Minibinder design against a Neisseria DUF1850 protein

The target was the DUF1850 domain-containing protein from Neisseria sp. 3986.

Target sequence: MLRPLPRIEIRTADTVCLWPRGSIGLKWRHSVEKQDWQEIWRREGRLLRLDAVYVQTFGAGVPADGVPAPAPEGYVGMAAERVQPQIEWVVSRNMRGVLFSDGLEWPVYRHLPDYTAVNIAVSLQPAVRQFFKKECV

Starting binder sequence: DFLKRFLKYRKKVKKYFRKELKKLAKKKGKKLSEKKLEEYLDKVGDDLSPSMMGGGSAEEYIKEAKENYKSIKDPVDQ

Here is the predicted structure of the unmutated complex.
């Protein structure tokens, strides 16, 4: 009860909430090429690990610094390796950013002003304090 | 502050691509609507991947955008 229970936590201008899964997807539309992109991240201790990048098709200038990986139909997958304490993202209706996991979606671009920061990190607070935080979805 | 840094770098990315698109339009003998140009540049400035936002310089952001848009032609060719 007093030990930290690491959870993915999302902060926006209006809310702080706990993500109900141990992994989180970020999907958005590459607004010029009109291609969908996805990044899949997993909580790993106090850090976030990038597990996969999916690109709907190769457009001009896609960075190719990963190893090919399995992907959903209609996507090309790249294995990438990044580990970092947080993800900082912005809301833009041009990008149509969505936070997702299996069975869950939060289309942040529909509910927040453009150029609102979205922070994704690992909460290190004791479980008692986390009890008072609501779930994001 | 992340948001201030993002907006600063977004502005630099837009400035670079504004120049490149005007050169391309002149080379192709096409006119650019200022409205369409600005709409396009807003899209280019917004297209930053979460994995790359972890803290680069403005030069890193411009480099990423250049690699993503090596064939910059959408508002000129459409």
């Amino acid at each position: 009860m007093l030990r930290p229970l690491p959870r993915i936590e999302i902060r926006t201008a209006d809310t702080v909430c706990l993500w109900p899964r141990g992994s989180i997807g970020l999907k958005w539309r590459h607004s010029v090429e009109k291609q969908d992109w996805q990044e899949i991240w997993r909580r790993e201790g106090r850090l976030l690990r990038l597990d996969a990048v999916y690109v709907q098709t190769f457009g001009a200038g896609v960075p190719a610094d990963g190893v090919p990986a399995p992907a959903p139909e209609g996507y090309v997958g790249m294995a990438a390796e990044r580990v970092q304490p947080q993800i900082e993202w912005v809301v833009s209706r041009n990008m149509r950013g969505v936070l997702f996991s299996d069975g869950l979606e939060w289309p942040v671009y529909r509910h927040l002003p453009d150029y609102t920061a979205v922070n994704i990190a690992v909460s290190l607070q004791p479980a008692v304090r986390q009890f008072f935080k609501k779930e994001c979805v | 502050d992340f948001l201030k840094r993002f907006l600063k770098y977004r502005k630099k990315v837009k400035k670079y691509f504004r120049k490149e698109l005007k050169k391309l339009a002149k080379k192709k003998g096409k006119k650019l609507s200022e409205k369409k140009l600005e709409e396009y540049l807003d899209k280019v400035g917004d297209d930053l991947s979460p994995s790359m936002m972890g803290g680069g310089s403005a030069e890193e952001y411009i480099k990423e955008a250049k690699e993503n848009y090596k064939s910059i032609k959408d508002p000129v060719d459409q």

All structures and binding changes described here were computational predictions, not laboratory measurements.

1. The first candidate, R5→K, was predicted to be deleterious. R5, in the binder's first helix, had formed a salt bridge with target E88, whereas lysine held no steady contact. Binder F2 also lost touch with target A117. Since the charge was preserved, arginine's longer reach and broader hydrogen-bonding group may have mattered. The starting sequence remained the working design.

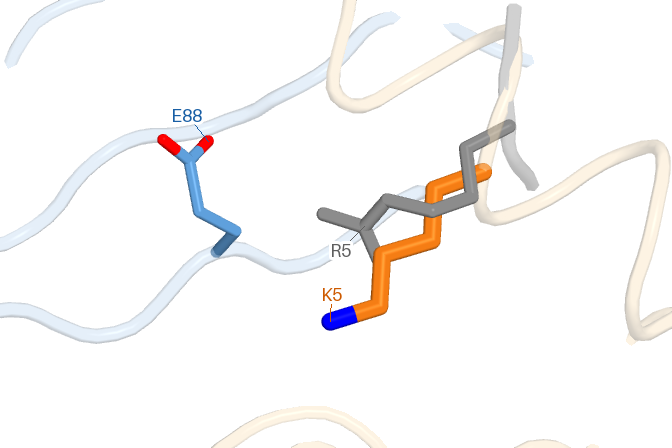
R5→K near target E88, with the old side chain in gray, the new one in orange and the target in blue. Throughout, dashed lines are the polar contacts of just the one model drawn; the text counts only contacts that most of the models share.

2. With G54→R, predicted binding was improved. Glycine, in the second helix, had made no lasting contact. Arginine formed a salt bridge with target E39 and lay against target R82, to which its backbone also hydrogen-bonded. The pose shifted, bringing binder S49 and P50 against target M95 and binder M53 against W28, so the benefit may have come from both the charge pair and the new seating. This became the working design.

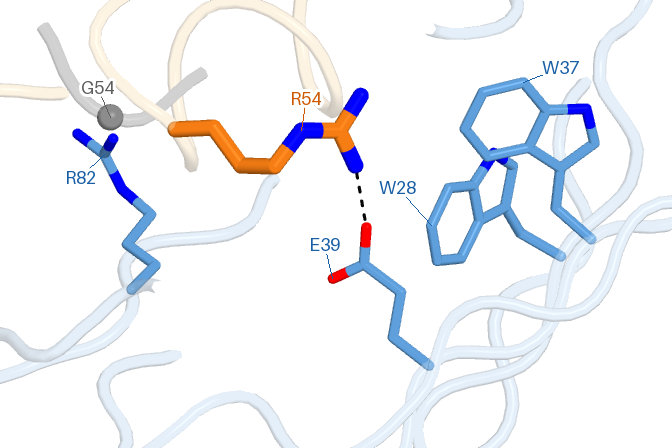
G54→R with target W28, W37, E39 and R82, the old binder overlaid on the new pose.

3. The combination Y40→F/S51→F/M53→R/A65→K was predicted to be beneficial. In the second helix, F40 rested against target V32, which tyrosine had only grazed, while position 51 had no steady contact before or after. R53 traded methionine's hydrophobic contacts with target L26, W28, I87 and W89 for a salt bridge to E39. In the third helix, K65 paired with target E33, where alanine had touched nothing. Charge pairing was a plausible source of the gain, though no single replacement could be credited. All four were carried forward.

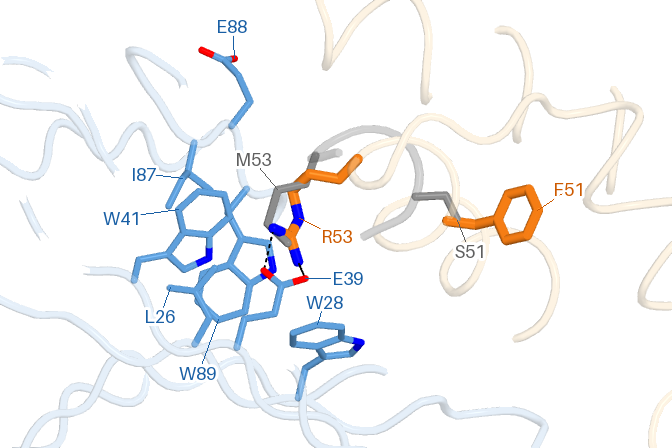
M53→R and S51→F near target L26, W28, E39, W41 and W89.

4. Predicted binding was sharply reduced by L7→A/R10→L/R53→A/K65→H. The candidate could not be placed reliably on the target, so only the old contacts could be read. Binder L7 and R10 had leaned on target Y115, R10 also hydrogen-bonding to it, while R53 and K65 had paired with target E39 and E33. Removing these side chains together probably weakened several parts of the interface at once. The working design was kept.

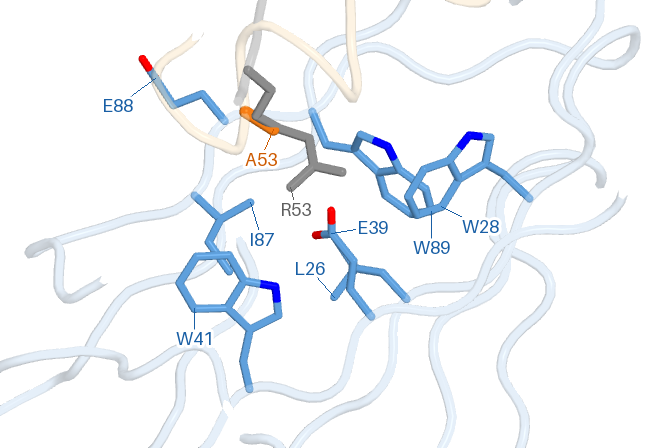
R53→A near target W28, E39, W41 and W89.

5. The charge reversal K28→E was predicted to be neutral. Neither residue engaged the target from this position in the first helix, which likely explained the tolerance. Some contacts changed elsewhere, with binder Y69 gaining and V44 losing contact with target V32, but with no evident net effect. The replacement was not adopted.

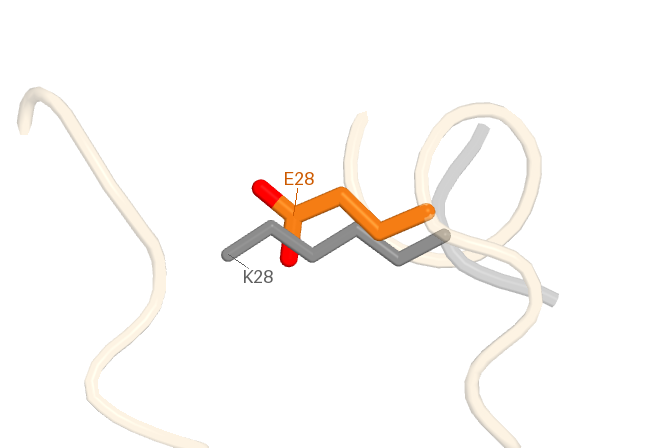
K28→E, with no target residue close enough to be drawn.

6. D42→T left predicted binding essentially unchanged. The aspartate, in the second helix, had only brushed target N94, and threonine just brushed N94 and Y115. The negative charge therefore seemed dispensable at this edge of the site, and threonine offered little in its place. The working design retained D42.

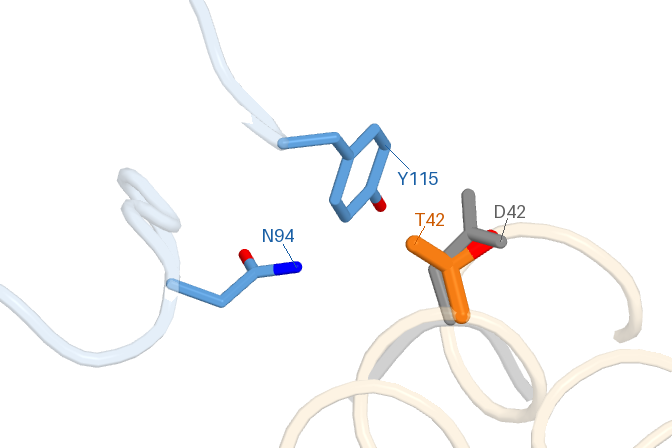
D42→T beside target N94 and Y115.

7. K43→E/D47→N/S49→G/P50→A was predicted to be strongly deleterious. Binder D47 had hydrogen-bonded to target H30 and S31 and to the backbone of S31 and V32. Asparagine still touched H30 and bonded to S31, but lost the rest of that network. E43 lacked lysine's contact with target N94 and its backbone bond to S31, G49 touched nothing, and A50 kept target W28 but not M95. The loss could not be assigned to one replacement, and none was kept.

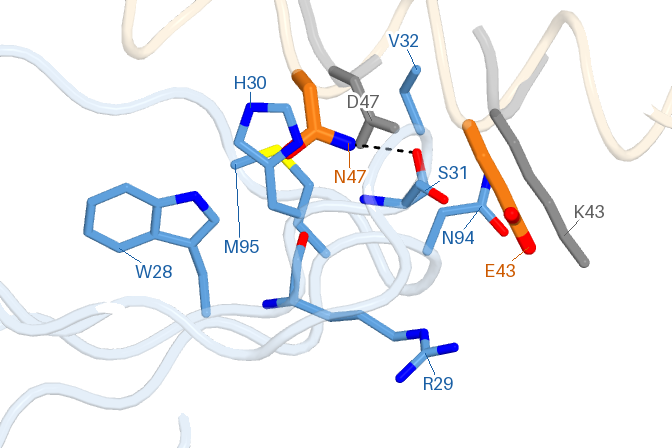
D47→N and K43→E near target H30, S31, V32 and N94.

8. For F6→V/D42→Y, predicted binding was greatly reduced. F6, in the first helix, had spanned target V90 and Y115, but the smaller valine reached only V90. Y42 gained a hydrogen bond to target D114, while binder F40 and V44 came away from target V32. Either the missing aromatic ring or the added bulk at position 42 could have been responsible. The working design stood.

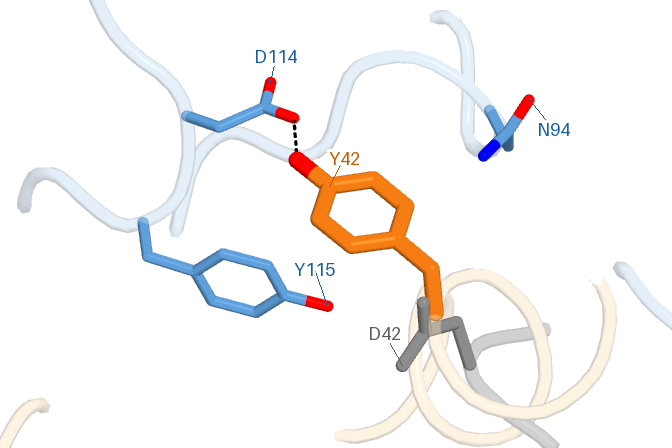
D42→Y near target N94, D114 and Y115.

9. R10→Y/D42→T/D46→Y/D47→V was predicted to be highly deleterious, and no dependable bound pose emerged. Binder D46 had hydrogen-bonded to target S92, N94 and Y115, D47 to the H30–V32 stretch, and R10 to Y115. A bulky tyrosine and a nonpolar valine were unlikely to reproduce the aspartates' compact bonding networks. D42→T had been neutral alone, so suspicion fell on the other replacements. The candidate was set aside.

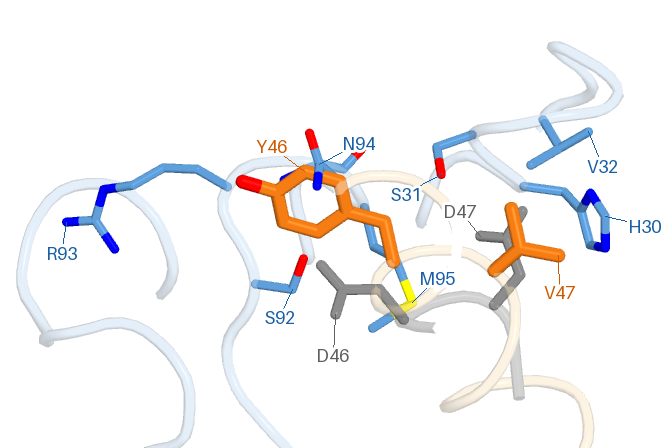
D47→V and D46→Y near target H30, S31, V32, S92 and N94, the variant overlaid on the earlier design's pose.

10. Predicted binding was much reduced with F2→L/D47→S. Near the start of the first helix, F2 had covered target E88 and V90, while leucine touched only E88. S47 kept a hydrogen bond to target S31 but lost H30 and the backbone bonds. A carboxylate is well suited to accepting bonds from neighboring backbone amides, and a short hydroxyl was probably a poor substitute, although the lost ring may also have contributed. Neither replacement was retained.

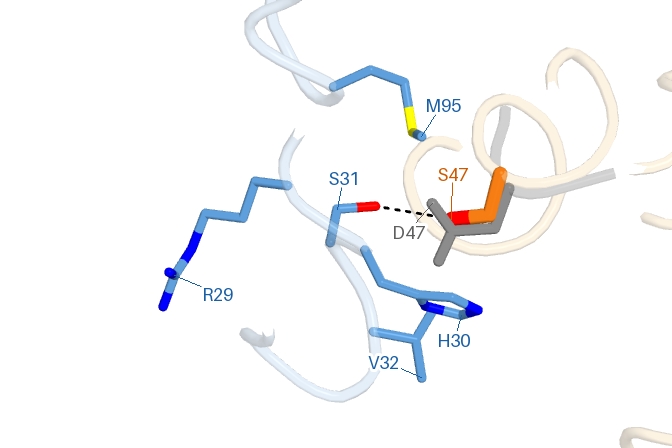
D47→S beside target H30, S31 and V32.

11. K43→N/V44→Y/R53→W/S71→N was predicted to be strongly deleterious. W53 nestled against target L26, W28, I87 and W89 and hydrogen-bonded to E39, whose salt bridge passed from binder R53 to R54. N43 stayed on target S31 and bonded to N94, and Y44 still met target V32. In the third helix, N71 lost serine's hydrogen bond to target E33. These contacts did not explain so large a loss, and they showed that a fuller-looking interface need not fare better. The working design was unaltered.

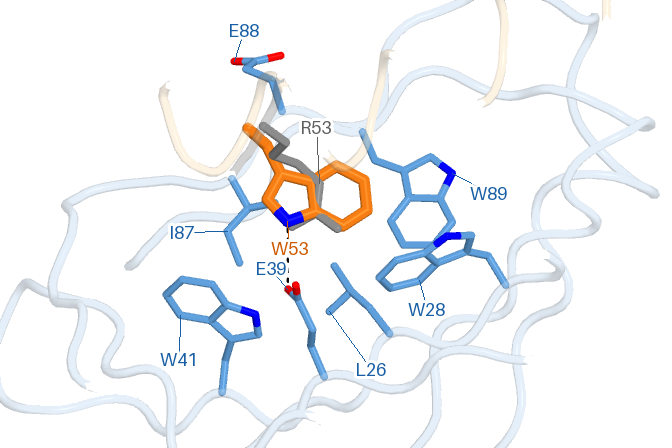
R53→W among target L26, W28, E39, I87 and W89.

12. With S49→Y/R54→T, predicted binding was reduced. Serine had only skimmed target V90 and M95, whereas Y49 pressed against both, along with W89, and bonded to the E88 backbone. T54 gave up arginine's contact with target W37. Binder F6 also lost target Y115, and P50 lost M95. The tyrosine may have disturbed its neighbors, or the arginine may have been missed. Both replacements were dropped.

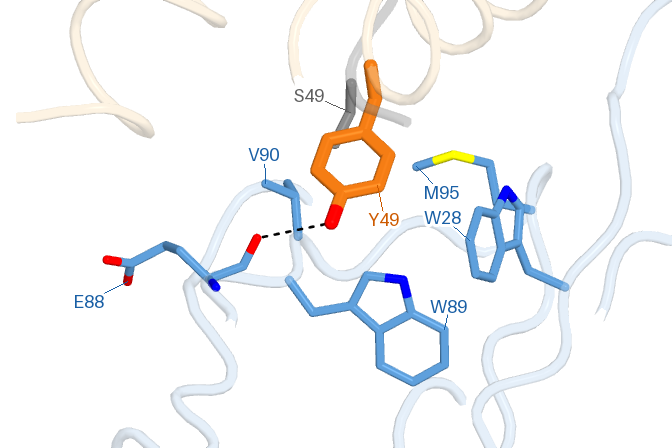
S49→Y near target W28, E88, W89, V90 and M95.

13. L7→K/R10→W/D47→E/S71→T was predicted to be markedly deleterious. K7 lost leucine's contact with target Y115, and W10 touched that ring without arginine's hydrogen bond. E47 preserved the charge and the bond to target H30, but no longer engaged S31 or V32, suggesting that length mattered here too. T71 lost the bond to target E33. The pose shifted, and binder L3, F6 and F40 lost hydrophobic contacts. The causes could not be separated, and the working design stayed.

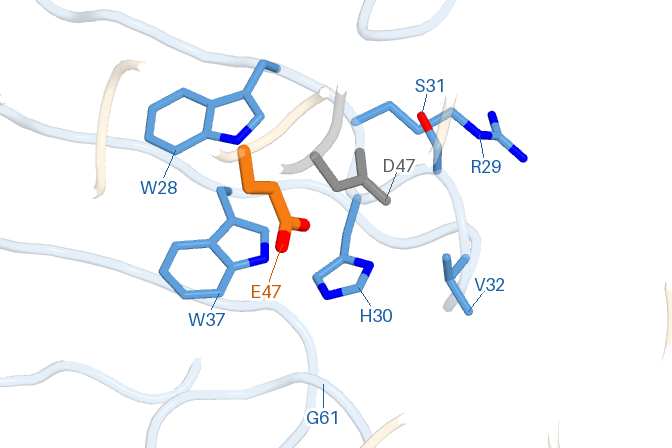
D47→E near target H30, S31 and V32.

14. D1→S/S71→K was predicted to be neutral. Position 1, at the binder's N-terminus, had no steady target contact in either form. K71 lost serine's hydrogen bond to target E33 and formed no salt bridge in its place, so that bond appeared to contribute little. The candidate did not displace the working design.

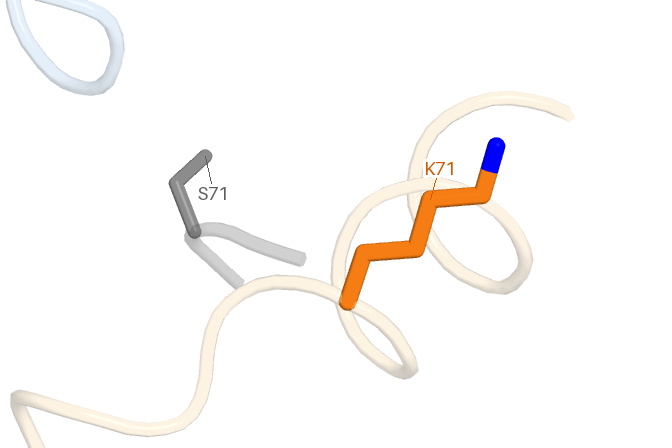
S71→K, with the old binder overlaid on the new pose and no target residue close enough to be drawn.

15. Predicted binding was severely reduced by D42→Y/K43→M/S49→N/P50→K, all in the second helix. The modelled complex was too uncertain to show new contacts. Binder K43 had lain along target S31 and N94, and P50 against W28 and M95, while D42 and S49 had made only glancing contact. A long, charged lysine may have suited proline's hydrophobic site poorly, but it was not tested alone. Nothing was carried forward.

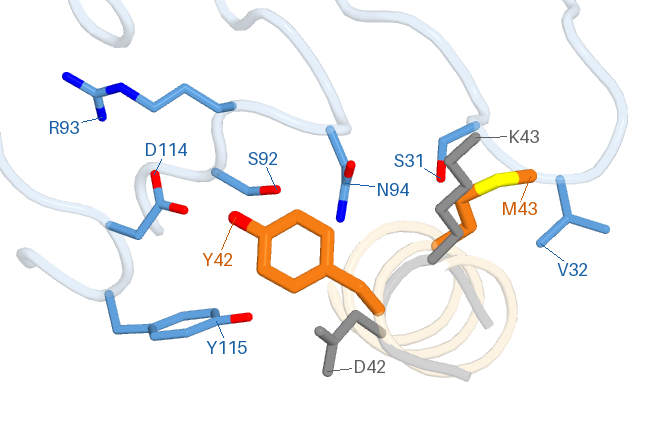
K43→M and D42→Y near target S31, N94, D114 and Y115, the variant overlaid on the earlier design's pose.

16. S71→K/K73→Y was predicted to be beneficial. Neither new side chain in the third helix held a target contact, and the bond from S71 to target E33 was again lost. Nearby binder Y69, however, gained a hydrogen bond to target H30 and settled against H30 and V32. Because S71→K had been neutral alongside D1→S, Y73 may have helped indirectly by adjusting this helix, though it was never isolated. This became the working design.

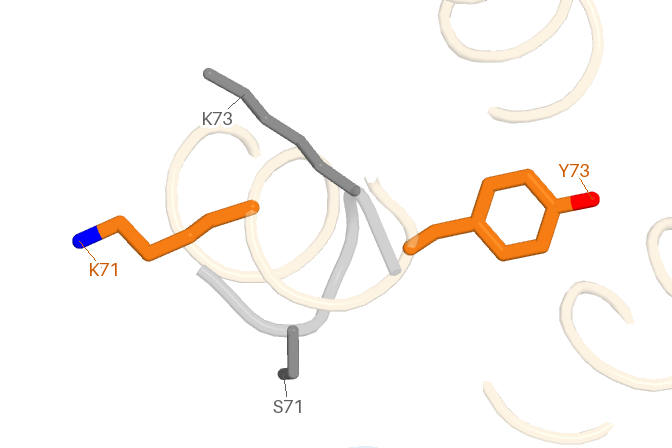
S71→K and K73→Y, with the old binder overlaid on the new pose and no target residue close enough to be drawn.

Candidate 16 was the best overall, carrying Y40→F/S51→F/M53→R/G54→R/A65→K/S71→K/K73→Y. Its interface was modelled with confidence, and its predicted binding was greatly improved over the start.

Final binder sequence: DFLKRFLKYRKKVKKYFRKELKKLAKKKGKKLSEKKLEEFLDKVGDDLSPFMRRGGSAEEYIKEKKENYKKIYDPVDQ

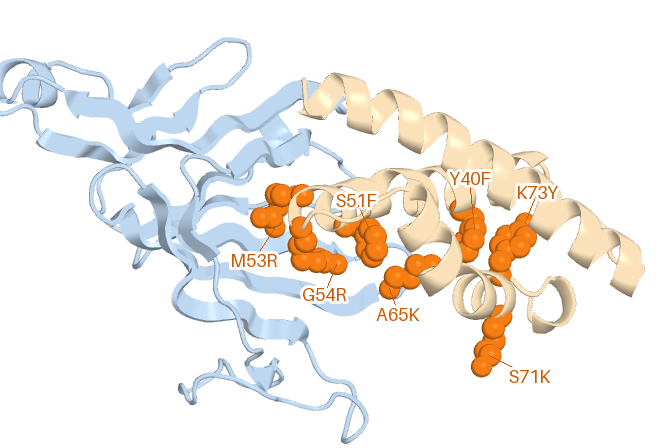
The final complex, with the target in pale blue, the binder in pale orange and side chains differing from the start as orange spheres.

The predictions favored a binder with aspartates at positions 46 and 47, the first bonding to target S92, N94 and Y115 and the second to H30, S31 and the S31–V32 backbone. Every candidate replacing D47 fared much worse, although each carried other replacements too. Around this polar center, the favored design placed hydrophobic F2, L3, F6 and L7 along target V90 and Y115, with R10 bonding to Y115. Binder F40, V44, Y69 and I72 surrounded target V32, K43 lay along S31 and N94, and compact P50 met W28 and M95.

Positive side chains were favored near the target's glutamates, with binder R53 pairing with E39 and K65 with E33. Arginine was also preferred to lysine at position 5 and to glycine at 54, although neither held a steady contact in the final model. Binder positions 1, 28 and 71 appeared tolerant, as did 42 for a small residue. Mostly on the evidence of combined replacements, the predictions argued against altering the aspartate pair, shrinking F2 or F6, removing the L7 and R10 contacts with Y115, or adding bulky aromatics at 42, 44, 49 or 53 simply to gain contact.